# Editing a nanobody against a lipoic acid-binding regulatory protein

The target, a lipoic acid-binding regulatory protein from Thermodesulfobacteriota: MTDSSADNSTGTPCRPEINYPCIWEYRVIGTDRQRLTEIIMSACEPAVPTIRDGNRSSQGRYCSVNATVEVSSEDMRLAIFARISNNPEIKLVI

The starting binder, a 124-residue nanobody (VHH): EVQLVESGGGLVQPGGSLRLSCAASGRIDNINYMGWYRQAPGKGRELVAGIRVQDGFAGYADSVKGRFTISRDNAKNTLYLQMNSLRPEDTAVYYCAFYLRRPPGPPPPFTAYWGQGTLVTVSS

Co-folded model of the target and the binder:
């Protein structure tokens, strides 16, 4: 119930709970599929993601990669998000 | 702190349309990314669409591309999801999320705000 947050979870509006550990999916968009895979693998270390290519338009400048990985906490989930999104080769991570 | 409130869900027939809205209860600065997720009963949370605030670049899950459009109102920090050609498999609770880059300080460098969800039911 209690944590170090000054907000006190009993006074915070209800929000959906994510029950950790869980499998979380990231969709990562950029211009170079091999680089996206390398970036995702590094961001998830020491966890090992399952990586799948997303649909690709042969006409598009962008490609996508889906990655699923077990995350043990919200901190881990957001740290992975941050490592991916902070890389300038990444157009969008969702 | 600030909370997000989704609205616009409801019951609709296959082939119908709905427009979801997500508004913040207060002012939020430094939003970098906004997105929609959904969760069907007995399934994990699935990404639907996301938008980068800086330039409006939008990305979609393959299952909704061409049918759903993500957009935002810059003046009010309101996020929208226009859902057309709805199918029974789109039935889920839809959640919005805003991702903020935090100033230098303790990790993680992002904070995510989530809404409480709005139910969309697509059934004949």
């Amino acid at each position: 119930m209690t944590d170090s947050s000054a907000d006190n979870s009993t006074g915070t509006p209800c929000r959906p709970e994510i029950n950790y550990p869980c499998i979380w999916e990231y969709r990562v968009i950029g211009t170079d599929r091999q680089r996206l895979t390398e970036i995702i693998m590094s961001a998830c270390e020491p966890a090992v993601p399952t990586i799948r290519d997303g649909n690709r338009s042969s006409q598009g400048r962008y490609c996508s990669v889906n990655a699923t990985v077990e995350v043990s906490s919200e901190d881990m989930r957001l740290a992975i998000f941050a490592r991916i999104s902070n890389n300038p080769e990444i157009k969008l991570v969702i | 702190e600030v909370q997000l409130v989704e609205s616009g869900g409801g019951l609709v027939q296959p082939g119908g349309s709905l427009r979801l809205s997500c508004a913040a209860s207060g002012r939020i600065d430094n939003i970098n990314y906004m997105g929609w997720y959904r969760q069907a009963p007995g399934k994990g949370r699935e990404l639907v669409a996301g938008i980068r605030v800086q330039d409006g670049f939008a990305g979609y899950a393959d299952s909704v591309k061409g049918r759903f459009t993500i957009s935002r109102d810059n003046a009010k920090n309101t996020l929208y999801l226009q859902m057309n050609s709805l199918r029974p498999e789109d039935t889920a609770v839809y959640y919005c999320a805003f991702y903020l880059r935090r100033p230098p300080g303790p990790p993680p460098p992002f904070t995510a705000y989530w809404g409480q969800g709005t139910l969309v039911t697509v059934s004949s």

Residues are numbered sequentially along each chain, with no antibody numbering scheme.

The target site combined a helix bearing Leu78, Phe81, Ala82, Ser85 and Asn86, strands bearing Trp24, Arg27, Ile29, Lys91, Leu92 and Ile94, and neighboring loops. Of the nanobody's variable loops, CDR3 lay against the helix, CDR2 faced the strands, and CDR1 reached both. Its framework also took part, notably around target Pro16 and Trp24.

All structures and outcomes here were computed, with each verdict resting on a model's assessment of the predicted interface and none on an experiment. Each variant was made from, and compared with, the working design, meaning the best design up to that point.

## Pro107→Gly and Phe110→Tyr

In CDR3, Pro107 had no lasting contact with the target, while Phe110 rested against target Phe81 and Ala82. Editing both was predicted to be helpful, and the variant became the working design.

Tyr110 kept the same partners, and Gly107 remained free. Tyrosine preserves the ring while adding a hydroxyl, and glycine loosens the backbone, but the contacts did not reveal which change mattered.

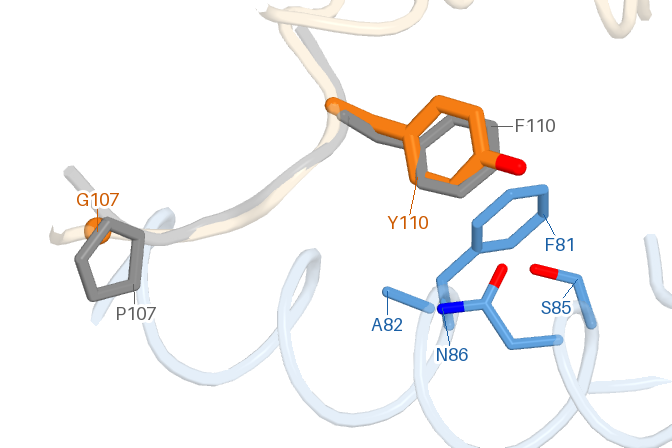
Pro107→Gly and Phe110→Tyr near target Phe81, Ala82, Ser85 and Asn86, with old side chains in gray, new ones in orange and target residues in blue. Each close-up shows one of several predicted models, with close polar atoms joined by dashes; the discussion ignores those that don't recur across predictions.

## Pro108→Ala

Pro108, in CDR3, lay against target Asp75 and Leu78. The alanine variant ranked better and was carried forward.

Ala108 made no consistent target contact, so added packing cannot explain the gain. Removing a rigid residue from this proline-rich loop may have let its neighbors settle more comfortably.

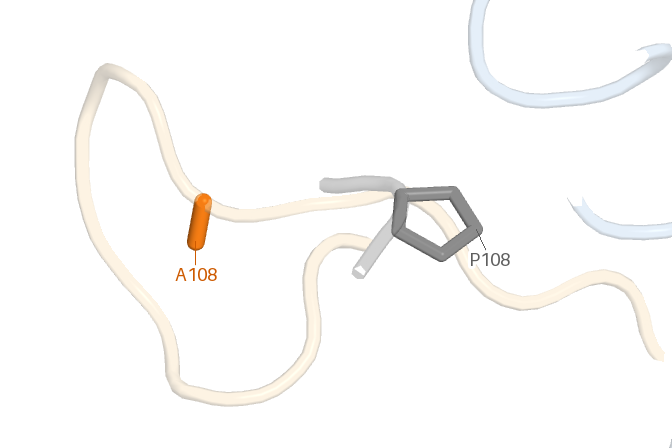
Pro108→Ala, with the old binder overlaid on the new pose and no target residue near enough to draw.

## Arg101→His

Arg101 of CDR3 formed a hydrogen bond with target Asn86. Histidine here made the nanobody far less likely to bind, by the model, and arginine stayed.

The variant could not be placed reliably on the target. Histidine is shorter and usually neutral, so it plausibly lacked the reach needed to maintain that bond.

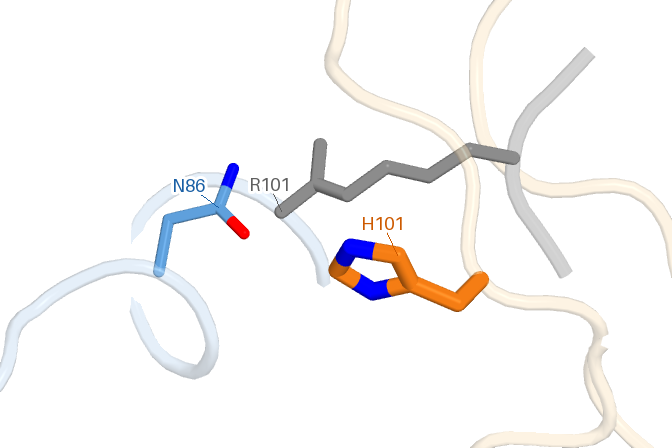
Arg101→His beside target Asn86.

## Ile51→Thr and Gly59→Ala

These CDR2 residues both grazed target Leu92 and Ile94, and Gly59 also brushed Ile29. Predicted binding was essentially unchanged, and neither edit was kept.

The new methyl group of Ala59 packed against target Ile29, while Thr51 retained only a light touch on Leu92. Either the added packing mattered little or the more polar threonine offset it.

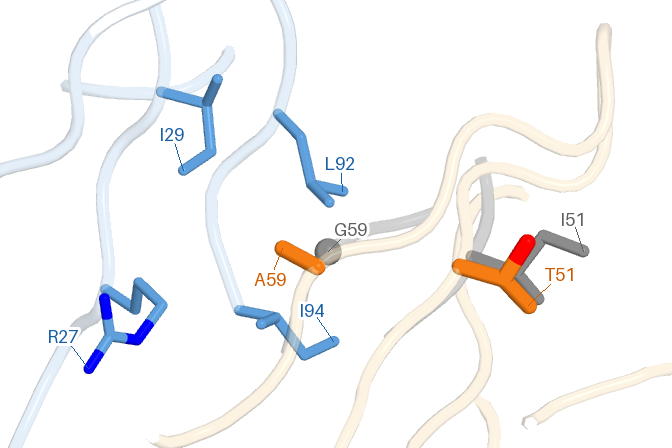
Ile51→Thr and Gly59→Ala with target Arg27, Ile29, Leu92 and Ile94.

## Tyr110→His

The ring of CDR3's Tyr110 covered target Phe81 and Ala82. Exchanging it for histidine was predicted to be very harmful, so the working design kept tyrosine.

No dependable pose emerged. As a lone edit, this showed that the position itself was sensitive. Histidine's smaller, more polar ring is probably a poor match for this nonpolar patch of helix.

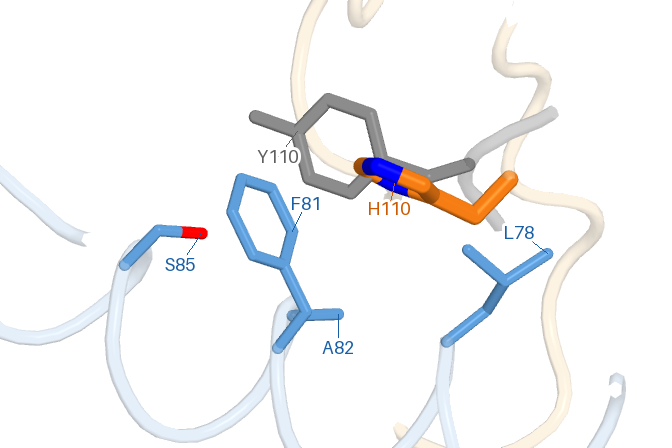
Tyr110→His with target Leu78, Phe81, Ala82 and Ser85.

## Tyr33→Val and Arg52→Lys

Tyr33 in CDR1 touched target Phe81, Ser85 and Leu92. Arg52 in CDR2 leaned on target Lys91 and hydrogen-bonded to its backbone, bringing positive charges close together. The pair of edits improved predicted binding and entered the working design.

Val33 still met target Phe81 and Leu92, and Lys52 kept the backbone bond without the close approach of like charges. Binder Tyr110 gained a hydrogen bond to target Ser85. Less crowding, less repulsion or both could account for the result.

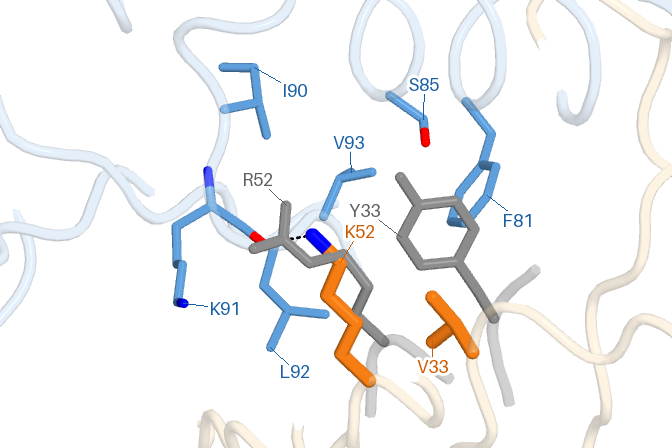
Tyr33→Val and Arg52→Lys among target residues including Phe81, Ser85, Lys91 and Leu92.

## Asp55→Trp and Arg102→Leu

CDR2's Asp55 formed a salt bridge with target Lys91, whereas CDR3's Arg102 had no regular partner. This variant ranked worse and was set aside.

Trp55 only skimmed target Lys91, and Leu102 stayed unengaged. Binder Lys52 lost its bond to the target backbone, although binder Asn32 gained one to target Ser85. Losing the charge pair is a likely cause, but the two edits were not separated.

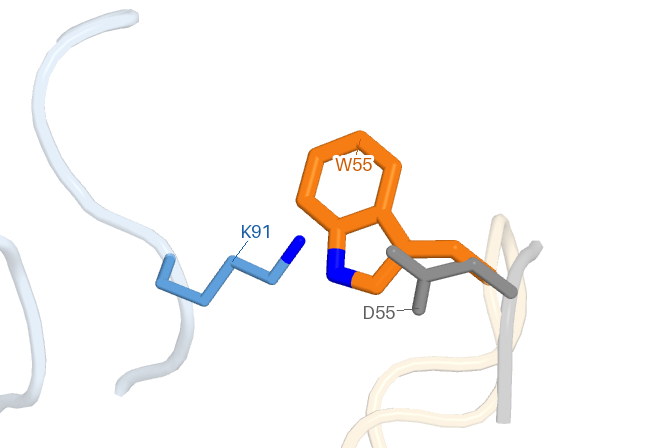
Asp55→Trp beside target Lys91.

## Ala112→Asp

Ala112 in CDR3 lightly touched target Arg77 and Leu78. Aspartate was predicted to be harmless but offered no clear gain, and the working design stood.

Asp112 formed a salt bridge with target Arg77 and packed against Leu78, but also approached the negative Glu74. Elsewhere, binder Asn32 gained a bond to target Ser85, while binder Tyr37, Lys52 and Tyr110 lost interactions with target Trp24, Lys91 and Phe81, respectively. Gains and losses may have canceled.

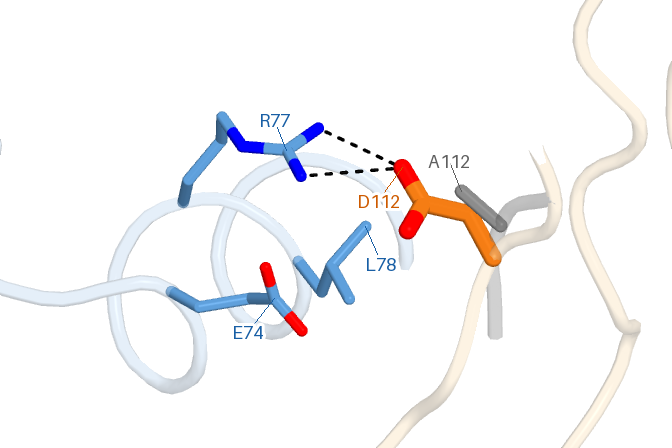
Ala112→Asp with target Glu74, Arg77 and Leu78.

## Asn32→Asp

Asn32 of CDR1 had no persistent contact with the target. With aspartate, the model judged the nanobody more likely to bind, and the edit was adopted.

Asp32 merely brushed target Ser85, and binder Lys52 lost its bond to the backbone of target Lys91. These contacts do not explain the improvement, though the added charge might have influenced how the loop sat.

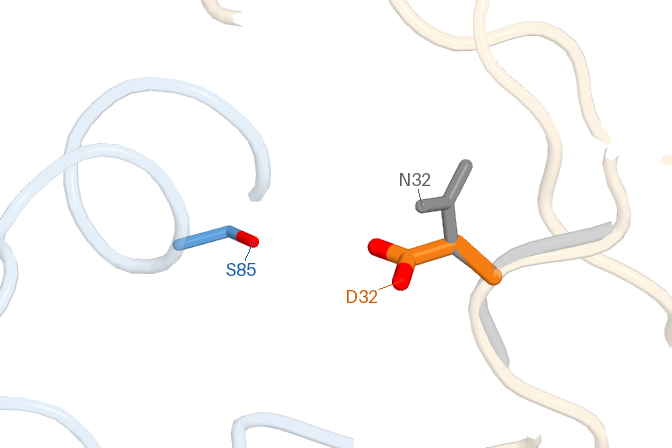
Asn32→Asp near target Ser85.

## Gly59→Ala and Tyr99→Val

Gly59 in CDR2 made glancing contact with target Ile29, Leu92 and Ile94, and Tyr99 in CDR3 spanned target Leu78 and Phe81. Together the edits reduced predicted binding, and both were dropped.

Ala59 again met target Ile29, while Val99 reached Phe81 but no longer Leu78. Because Gly59→Ala had been tolerated in another pairing, the shortened side chain at 99 is the likelier cause.

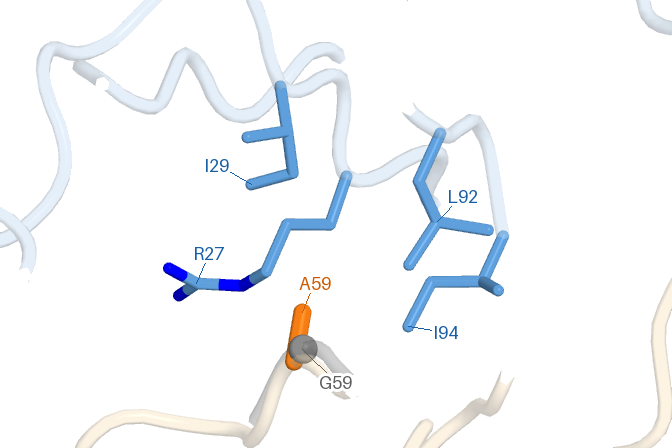
Gly59→Ala with target Arg27, Ile29, Leu92 and Ile94.

## Tyr110→Gly and Ala112→Tyr

Within CDR3, Tyr110 now covered target Phe81, Ala82 and Ser85 and hydrogen-bonded to that serine. Ala112 grazed target Arg77 and Leu78. The variant ranked far worse and was discarded.

Gly110 scarcely reached target Leu78, while Tyr112 packed against Leu78 and Phe81. Among other shifts, binder Tyr37 came off target Trp24 and binder Tyr99 off target Leu78. A ring at 112 apparently could not stand in for the ring at 110.

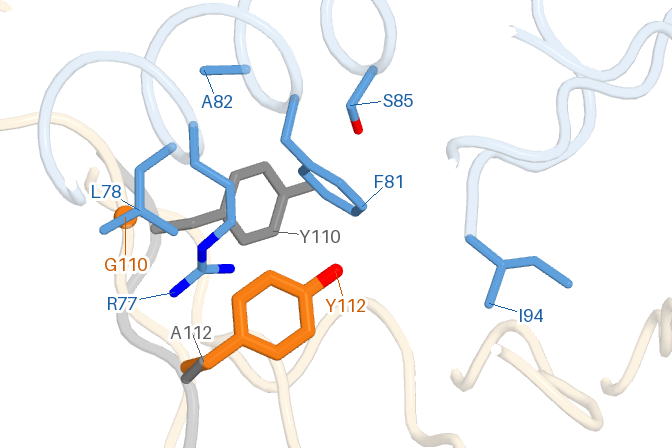
Tyr110→Gly and Ala112→Tyr with target Arg77, Leu78, Phe81, Ala82, Ser85 and Ile94.

## Val33→Ile and Gly50→Thr

Val33 in CDR1 sat against target Phe81 and Leu92, and Gly50 in CDR2 just reached target Leu92 and Ile94. Predicted binding fell sharply, leaving the working design as it was.

The model found no convincing placement for this variant. Both edits added bulk near target Leu92, which suggests crowding, although either could have been responsible.

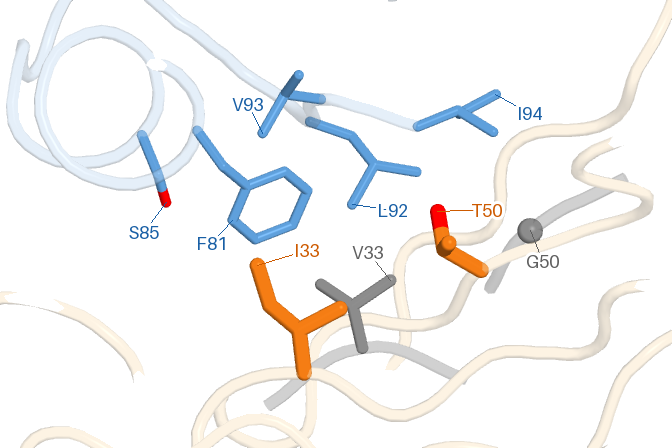
Val33→Ile and Gly50→Thr with target Phe81, Ser85, Leu92, Val93 and Ile94.

## Phe57→Trp and Tyr99→Lys

CDR2's Phe57 nestled among target Ile29, Tyr62, Lys91 and Leu92, while CDR3's Tyr99 lay on target Leu78 and Phe81. The combination was predicted to be very harmful and was not retained.

Its pose was too uncertain for contacts to be read. Tryptophan may have been too large for its niche, or lysine may have brought a charge onto a nonpolar surface.

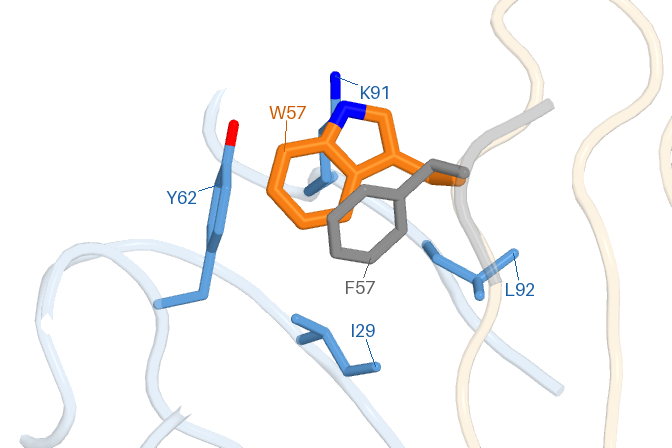
Phe57→Trp, with the variant overlaid on the earlier design's pose, near target Ile29, Tyr62, Lys91 and Leu92.

## Pro103→Gly and Ala112→Asp

In CDR3, Pro103 had no stable target contact, and Ala112 still only brushed target Arg77 and Leu78. This variant ranked better and became the working design.

Gly103 remained free, while Asp112 formed salt bridges with target Arg15 and Arg77 and packed against Leu78, despite nearby Glu74. The backbones of binder Pro106 and Ala108 gained hydrogen bonds to target Asn86, and binder Asp32 bonded to target Ser85.

Ala112→Asp alone had made little difference in an earlier design. A more flexible loop, or the Asp32 acquired since, may have let it contribute here, though Gly103 could also have helped independently.

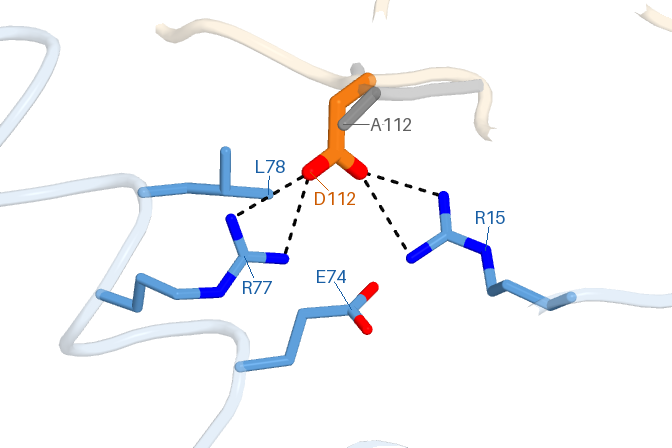
Ala112→Asp with target Arg15, Glu74, Arg77 and Leu78.

## Lys52→Val and Tyr110→Asn

Lys52 in CDR2 lay loosely by target Ser85, Lys91 and Leu92. Tyr110 in CDR3 retained its packing on the target helix and its bond to Ser85. By the model, the edited nanobody was far less likely to bind, and it was rejected.

Val52 packed against target Leu92, but Asn110 only skimmed Leu78 and Ala82. Binder Arg101, Pro106 and Ala108 all lost their bonds to target Asn86. The tyrosine may therefore brace the surrounding loop, although a cost from Val52 cannot be excluded.

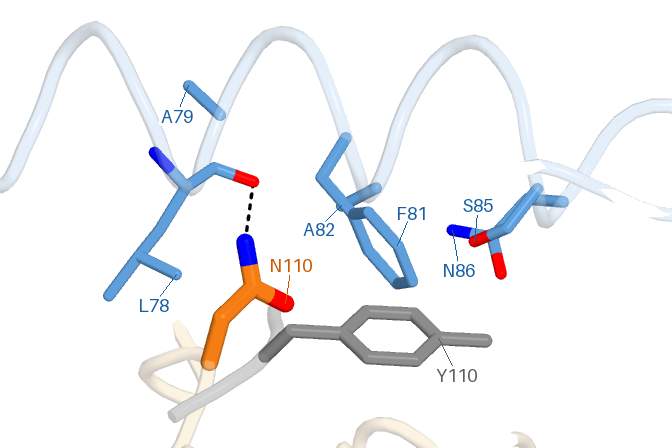
Tyr110→Asn with target Leu78, Ala79, Phe81, Ala82, Ser85 and Asn86.

## Phe57→Leu and Pro109→Ile

Phe57 of CDR2 contacted target Ile29, Tyr62, Lys91 and Leu92, and Pro109 of CDR3 grazed target Ala82. The variant ranked about level with the working design and did not replace it.

Leu57 kept those partners except Ile29, and Ile109 stayed marginal. Binder Asp32 lost its bond to target Ser85, and binder Asp55 its salt bridge to target Lys91. A smaller hydrophobic residue seemed adequate at 57, and that salt bridge appeared dispensable in this setting.

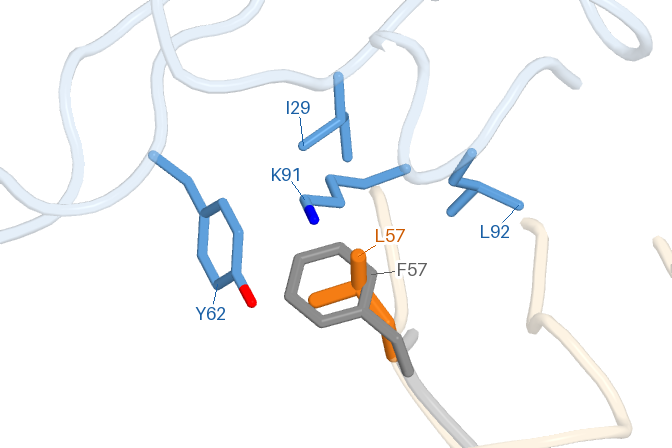
Phe57→Leu with target Ile29, Tyr62, Lys91 and Leu92.

## Gly107→Arg and Pro109→Ile

These CDR3 residues sat at the fringe, Gly107 by target Asn86 and Pro109 by target Ala82. Predicted binding hardly moved, and the edits were left out.

Both replacements touched the same partners just as lightly. Binder Arg45 gained a bond to the backbone of target Glu17, while binder Asp32 lost its bond to target Ser85. The added bulk probably faced mostly into solvent.

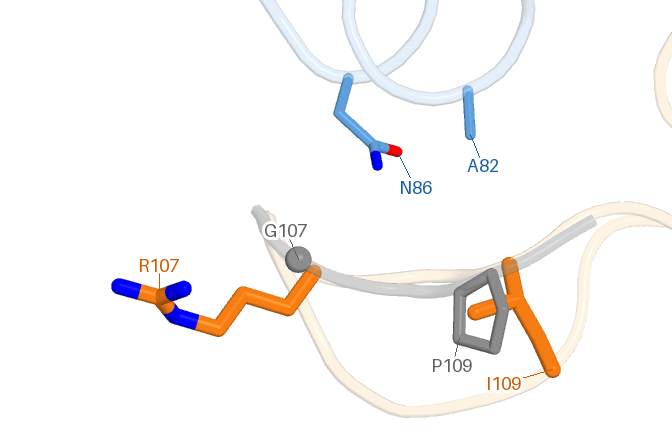
Gly107→Arg and Pro109→Ile near target Ala82 and Asn86.

## Asp55→Glu

Asp55 in CDR2 paired with the positive charge of target Lys91. Lengthening it to glutamate was predicted to be harmless, without a gain, so aspartate remained.

Glu55 preserved the salt bridge. The long, flexible lysine could presumably accommodate either acid.

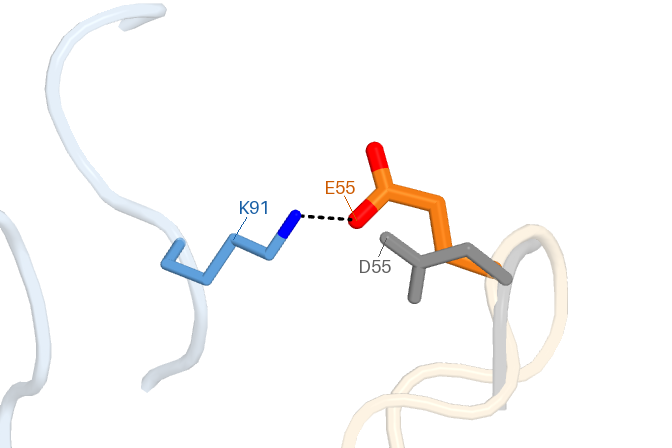
Asp55→Glu beside target Lys91.

## Gly56→Asp

Gly56 in CDR2 made no sustained contact with the target. The aspartate variant ranked about the same and was not taken up.

Asp56 likewise found no partner, which suggests that its charge stayed in solvent and had little influence on the interface.

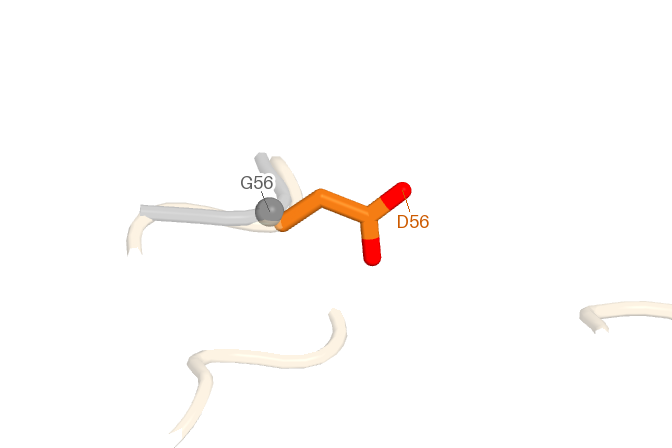
Gly56→Asp, with no target residue close enough to be shown.

## The best design

The last working design ranked best overall: EVQLVESGGGLVQPGGSLRLSCAASGRIDNIDVMGWYRQAPGKGRELVAGIKVQDGFAGYADSVKGRFTISRDNAKNTLYLQMNSLRPEDTAVYYCAFYLRRGPGPGAPYTDYWGQGTLVTVSS

It carried Asn32→Asp, Tyr33→Val, Arg52→Lys, Pro103→Gly, Pro107→Gly, Pro108→Ala, Phe110→Tyr and Ala112→Asp. It ranked far better than the starting nanobody, and its interface was predicted with confidence.

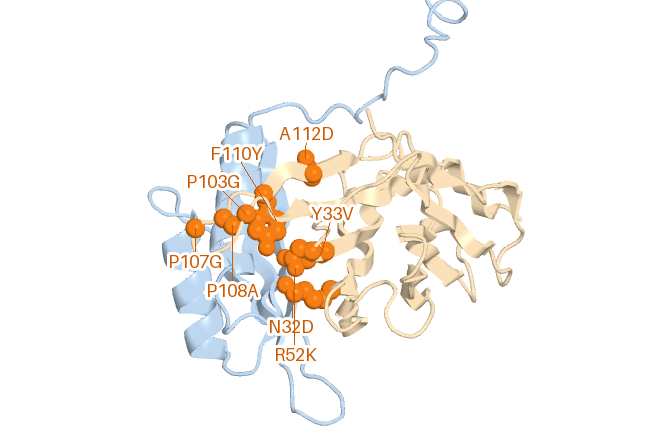
The whole final complex, with the target in pale blue, the binder in pale orange and side chains that differ from the start as orange spheres.

## What this target wants from a binder

Along the target helix, the predictions favor broad aromatic side chains: binder Tyr110 over target Phe81 and Ala82, with a hydrogen bond to Ser85, and probably binder Tyr99 over target Leu78 and Phe81. Around them they favor polar partners, especially the long Arg101 for target Asn86, along with Asp32 near target Ser85. An acid at binder position 112 can pair with target Arg15 and Arg77, though it was part of a gain only in combination. Fewer prolines in CDR3 were also favored, most clearly at 108.

Toward the strands, the predictions favor a compact hydrophobic residue at binder position 33, phenylalanine or leucine at 57, and either acid at 55 opposite target Lys91. The unedited framework completed the modelled interface, with binder Tyr37, Arg45, Tyr95 and Trp114 around target Pro16 and Trp24, and binder Leu47 and Asp62 at target Arg27.

The predictions argue against histidine at binder position 101 and smaller or more polar replacements for Tyr110. With less certainty, because the edits came in pairs, they also discourage extra bulk at 33 and 50, tryptophan at 55 or 57, and a short or charged side chain at 99.